# Side-chain replacements in a nanobody against a UPF0223 protein

The target is the UPF0223 protein GCM10011409_45790 from Bacillota.

Target sequence: MNYHYPIDETWSKEEIVDVVNFFTMIERAYEKNAKSNDIMLAYKRFKQIVPSKSEEKKLFSDFEKASGYSSYHVVKQAKENDRLIRMKKSSS

Starting nanobody: EVQLVESGGGLVQPGRSLTLSCAASGFTVSDYLLGWYRQAPGKQRELVAAIVGVVTLYADSVKGRFTISRDNAKNSIYLQMNSLRPEDTALYYCAASPFVNAEGYWGQGTQVTVSS

Predicted complex (target, then binder):
Amino acid sequence: MNYHYPIDETWSKEEIVDVVNFFTMIERAYEKNAKSNDIMLAYKRFKQIVPSKSEEKKLFSDFEKASGYSSYHVVKQAKENDRLIRMKKSSS
Amino acid sequence: EVQLVESGGGLVQPGRSLTLSCAASGFTVSDYLLGWYRQAPGKQRELVAAIVGVVTLYADSVKGRFTISRDNAKNSIYLQMNSLRPEDTALYYCAASPFVNAEGYWGQGTQVTVSS
Repeated sequence: MNYHYPIDETWSKEEIVDVVNFFTMIERAYEKNAKSNDIMLAYKRFKQIVPSKSEEKKLFSDFEKASGYSSYHVVKQAKENDRLIRMKKSSS
Repeated sequence: EVQLVESGGGLVQPGRSLTLSCAASGFTVSDYLLGWYRQAPGKQRELVAAIVGVVTLYADSVKGRFTISRDNAKNSIYLQMNSLRPEDTALYYCAASPFVNAEGYWGQGTQVTVSS
């Protein structure tokens, strides 16, 4: 049971791994840094698994409640920059 | 510079064990999706095992026999291969990628041959 990451049990094991990796990149963007291109590739894969915007918002909300990190802002930064993404520390 | 270097391959008899190692430089293994892949002659490359965070994934053909692990202090991942079979014969690659089976950073591979 993976209570740190939002997981849908209807996903294949491969899809679960890919979604978890996307969220670990969100963590890395806050805790260290992450390459914009890597974030965008992982997000692209995430959208293949989760095409619904409403489901995406729910997963991002669940992850933010668990971690304090905003997946929305990380993805937005990655879209606007083609360098390293480093988010500010745990600000609200 | 990102590098992945595999080692530990060799020729072994069926039923024996091998441990493959993959040493990483230029990035921290705990931060990435890492996997072992293999390709036998005439076959497509296939995922063997993957690890990200605390989550692991195994191909059905190796479940219960192979174990992927990560040693953060050595910045390395490992593949413990038990009860080896001739069909496990392949070139084994370590890779870091944004998702399973994606383009990414690949090692050169280490050959595992299981034969009587």

Every structure and every effect on binding described here is computed rather than measured.

## CDR3 and the adjoining CDR2 surface

The first step makes S97D and Y105L in the nanobody's CDR3 (numbered sequentially along the chain), and predicted binding is much weaker. Originally, S97 only grazes target N21, while Y105 hydrogen-bonds to target K35. Leucine cannot make that bond, and aspartate may bring an uncompensated charge to the interface. The variant cannot be placed reliably, so both explanations are tentative, and the starting design remains the baseline.

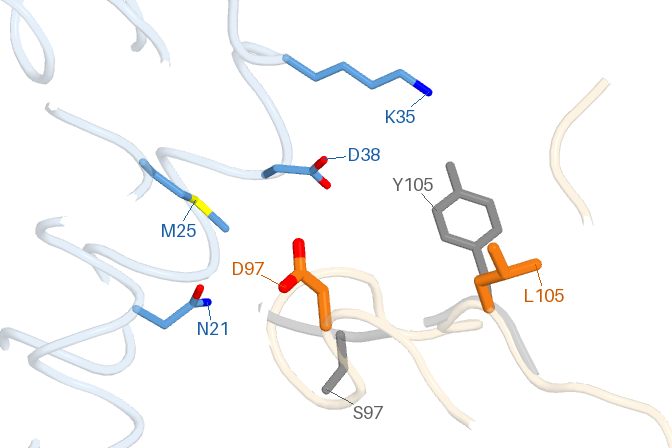
S97D and Y105L, overlaid on the baseline pose near target N21, M25, K35 and D38, with old side chains gray, new ones orange and target residues blue. Throughout, dashed lines are the polar contacts of just the one model drawn; the discussion ignores those that don't recur across predictions.

Pairing V52A in CDR2 with V100I in CDR3 weakens predicted binding. Isoleucine keeps the contacts with target E14 and D18 and adds V17. Alanine, however, retains only target N21, giving up V17 and V20. The lost hydrophobic packing probably outweighs any gain, and the pair is dropped.

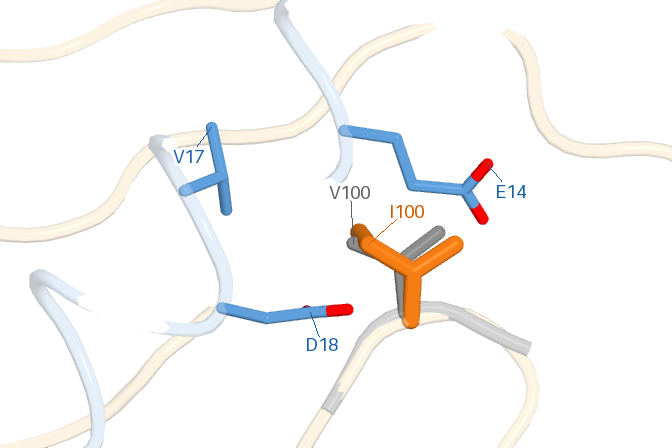
V100I beside target E14, V17 and D18.

With F99Y and V100I, both in CDR3, predicted binding is essentially unchanged. I100 again reaches target V17, while Y99 keeps target D18 and R45 but leaves L41. Elsewhere, binder Y32 gains contacts with target M25 and D38, binder D60 forms a salt bridge with target K13, and binder V52 loses target V17. These changes may offset one another, and the baseline stands.

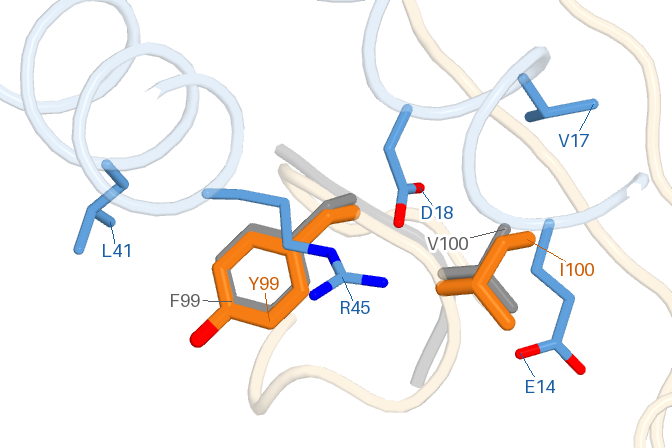
V100I and F99Y with target E14, V17, D18, L41 and R45.

The next step combines L57A in CDR2 with V100I, giving what is expected to be a stronger binder. A57 still lies against target K13 and E14 but releases V17, which I100 now touches while preserving its backbone hydrogen bond to target D18. Covering V17 from CDR3, with less hydrophobic bulk beside the charged pair, may suit this helix better, although neither replacement is tested alone. Both enter the baseline.

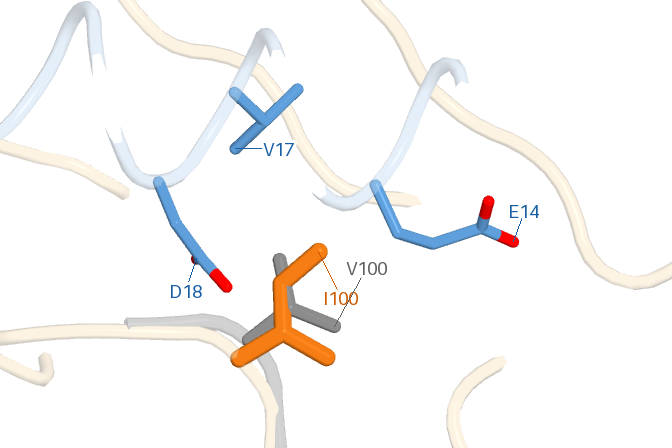
V100I against target E14, V17 and D18.

Predicted binding becomes much weaker with A57Y in CDR2 and F99S in CDR3. Tyrosine reaches only the target residues that alanine already touches, K13 and E14. Serine keeps target R45 but loses D18 and L41, and binder V55 parts from target I16. Removing the phenylalanine's broad packing surface is a plausible cause, though bulk at position 57 may contribute. Neither replacement is kept.

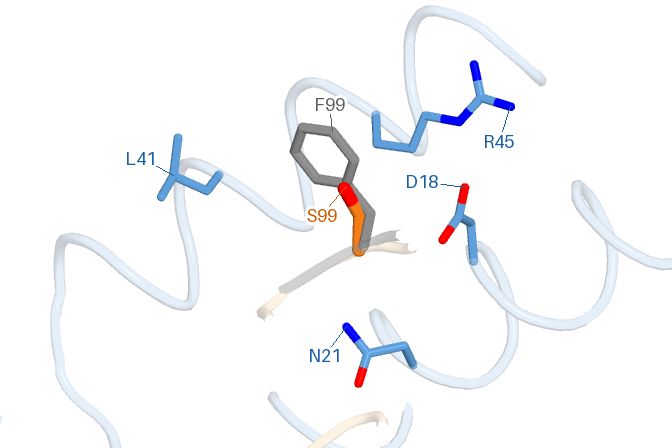
F99S with target D18, N21, L41 and R45.

G53A in CDR2 together with S97T in CDR3 strengthens predicted binding. Glycine has no lasting target contact, whereas alanine rests against Y5 in a target loop. Threonine, like serine, merely brushes target N21. The new packing is the visible explanation, but either replacement could also steady its own loop. Both are carried forward, joining L57A and V100I.

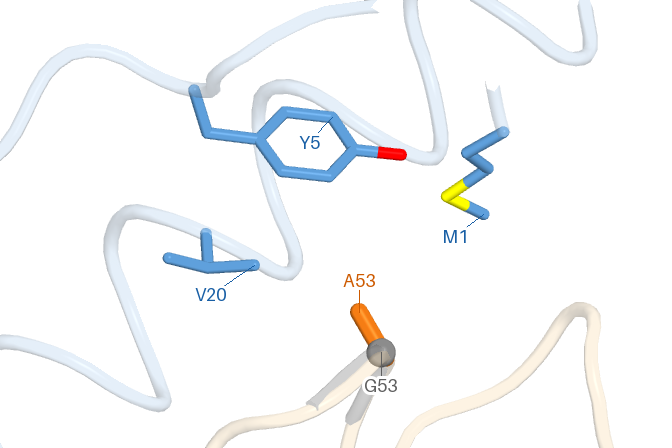
G53A near target M1, Y5 and V20.

## CDR1 and the region around target R28

The CDR1 replacements D31R and Y32H leave predicted binding about the same. Position 31 trades its salt bridge with target K32 for bridges with E27 and E31, plus a backbone hydrogen bond to R28. Both positions still lie against target R28, to which histidine adds a hydrogen bond, and binder V55 gains target V20. This mixed-charge surface apparently offers partners for either sign. The baseline is retained.

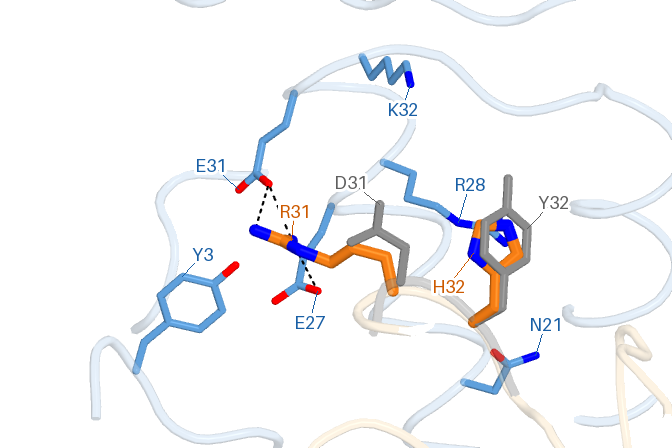
D31R and Y32H with target residues including E27, R28, E31 and K32.

A variant carrying Y32W in CDR1 and T56P in CDR2 is expected to be a much weaker binder. Position 32 leaves target R28 to touch and hydrogen-bond with D38, while position 56 remains marginal. The pose shifts: binder L33 loses its packing and backbone hydrogen bond with target N21, and binder V55 moves from target I16 to V20. Either the larger ring or proline's backbone constraint could drive this movement, and both are discarded.

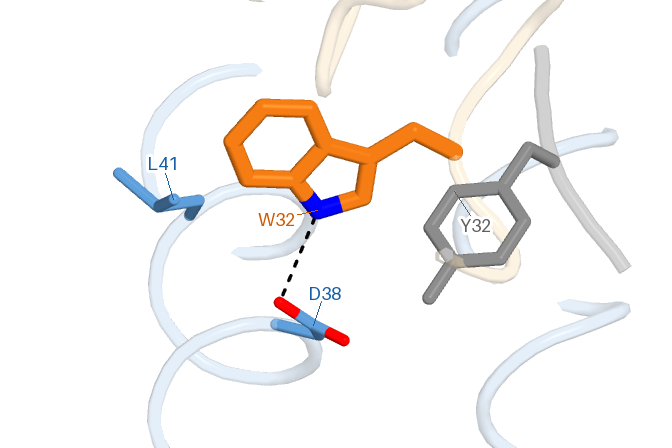
Y32W near target D38 and L41, with the old binder overlaid on the new pose.

## The helical face around target V17 and N21

Combining A57Y in CDR2 with I100T in CDR3 makes predicted binding far weaker. In the baseline, A57 meets target K13 and E14, and I100 covers target E14, V17 and D18. The smaller, more polar threonine probably suits V17 poorly, but A57Y has now appeared in two large losses. No dependable pose is available to separate these explanations, and the baseline holds.

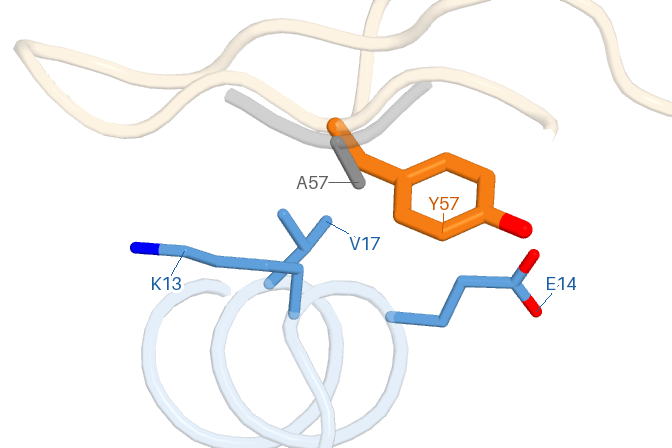
A57Y, superimposed on the baseline pose, with target K13, E14 and V17.

The following step joins V52A in CDR2 to F99Y in CDR3, and predicted binding is again much weaker. The nanobody sits differently: A52 leaves target V17, V20 and N21 and only skims N2 and E27, while Y99 moves from target D18, L41 and R45 to N21 and M25. Neither replacement rearranged the complex in earlier steps, so disturbing both sites together may be what dislodges it. The pair is rejected.

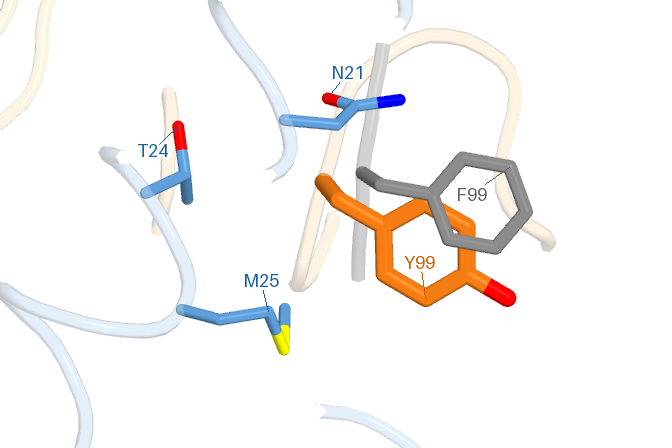
F99Y near target N21, T24 and M25, with the old binder aligned to the new pose.

V52T with F99Y, at the same positions, also yields much weaker predicted binding. The pose again differs, with Y99 on target N21 and M25 and T52 hydrogen-bonded to target E27. Threonine is close to valine in size, which suggests that the patch at target V17 and V20 needs nonpolar character as well as volume, although F99Y may share responsibility. Neither is adopted.

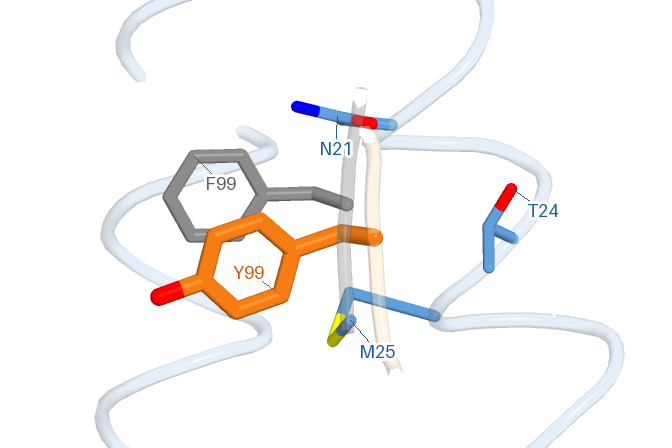
F99Y beside target N21, T24 and M25, with the old binder placed on this variant's pose.

With V52I and F99P, the design is expected to be a far weaker binder. No reliable placement emerges, so new contacts cannot be read. Isoleucine may crowd the site at target V17, V20 and N21, while proline removes the ring from target L41 and R45 and constrains CDR3 directly after binder P98. The baseline is unchanged.

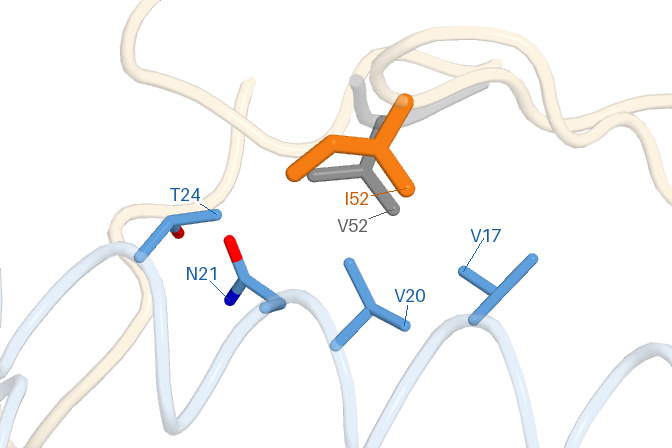
V52I, overlaid on the baseline pose, with target V17, V20, N21 and T24.

## The CDR1 and CDR3 contacts

Introducing Y32R and L33Y into CDR1 greatly weakens predicted binding. Baseline Y32 lies against target R28, and L33 against target V17 and N21. Arginine could be repelled by R28, and tyrosine may be too large for the leucine's site, but the variant's pose is too uncertain to confirm either idea. Both are set aside.

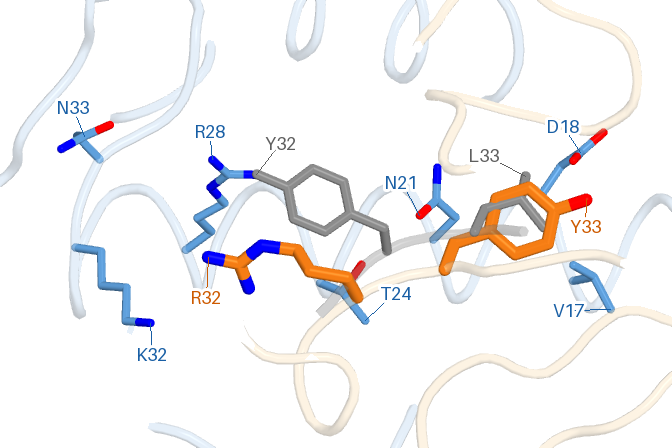
L33Y and Y32R with target residues including V17, N21, R28 and K32.

For F99L and Y105F in CDR3, predicted binding is much weaker as well. Leucine offers less surface than the ring spanning target D18, L41 and R45, and phenylalanine lacks the hydroxyl available to bond with target K35. Without a trustworthy pose, the loss cannot be apportioned. The baseline stays.

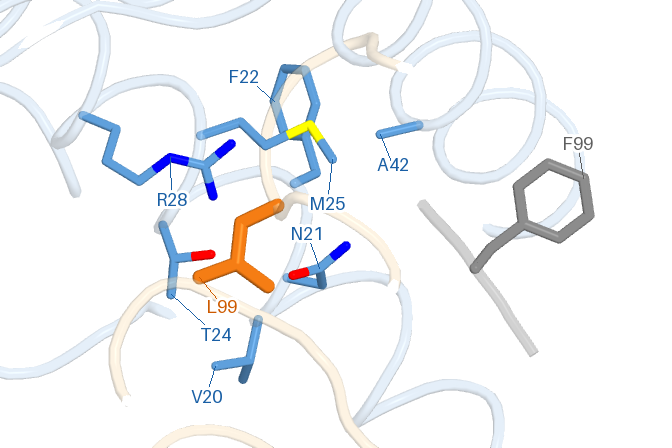
F99L, superimposed on the baseline pose, with target residues including N21, F22, M25 and A42.

Y32F in CDR1 and Y105H in CDR3 make little difference to predicted binding. F32 preserves the contact with target R28, H105 loses the bond to target K35, and binder V55 gains target V20. The K35 bond thus appears dispensable here, which points tentatively to S97D and F99L in the earlier losses involving position 105. Neither replacement is carried forward.

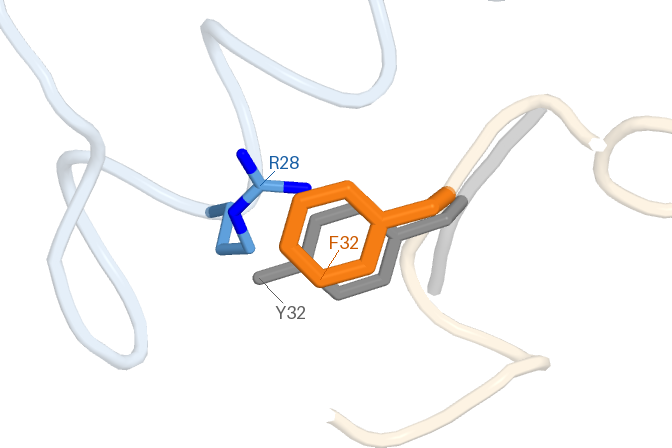
Y32F beside target R28.

When Y32F is paired with its CDR1 neighbor L33I, predicted binding is much weaker. F32 leaves target R28 and only brushes N21. I33 touches target V17, D18 and N21 but lacks the backbone hydrogen bond to N21. Binder Y105 also loses target K35, and binder V55 exchanges target I16 for V20. Since Y32F was tolerated in the preceding step, isoleucine's branching near the backbone is the likelier cause. The pair is not kept.

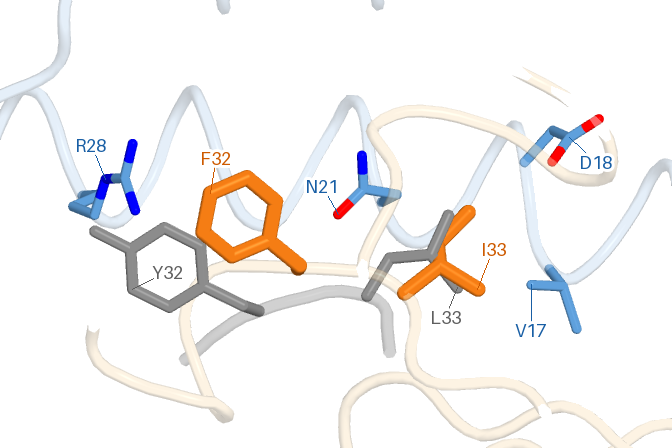
L33I and Y32F with target V17, D18, N21 and R28.

## The interface as a whole

The best design carries G53A, L57A, S97T and V100I. Its interface is modelled with confidence, and it is expected to be a much stronger binder than the starting nanobody.

Final sequence: EVQLVESGGGLVQPGRSLTLSCAASGFTVSDYLLGWYRQAPGKQRELVAAIVAVVTAYADSVKGRFTISRDNAKNSIYLQMNSLRPEDTALYYCAATPFINAEGYWGQGTQVTVSS

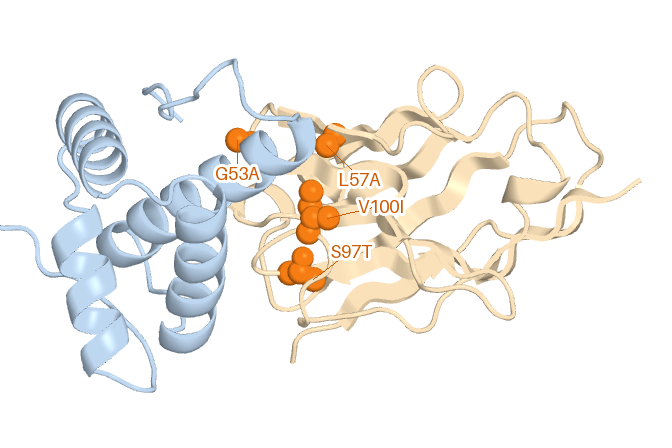
The final complex, with the target pale blue, the binder pale orange and side chains that differ from the start shown as orange spheres.

The predictions favor closely fitting aliphatic side chains on the target helix bearing V17, V20 and N21, supplied by binder L33, V52 and I100. Backbone hydrogen bonds accompany this packing, from binder L33 and P98 to target N21 and from I100 to target D18. They also favor an aromatic ring at binder position 99, where phenylalanine spans target D18, L41 and R45. Alanine suits position 53 beside target Y5 and position 57 beside target K13 and E14, though these gains come paired with T97 and I100, respectively.

Binder positions 31 and 105 appear more permissive, and position 32 accepts tyrosine, phenylalanine or histidine against target R28. On the evidence of paired replacements, the predictions argue against exchanging L33 or V52, removing the aromatic ring at 99, or introducing tryptophan or arginine at 32, proline at 56, tyrosine at 57, aspartate at 97 or threonine at 100.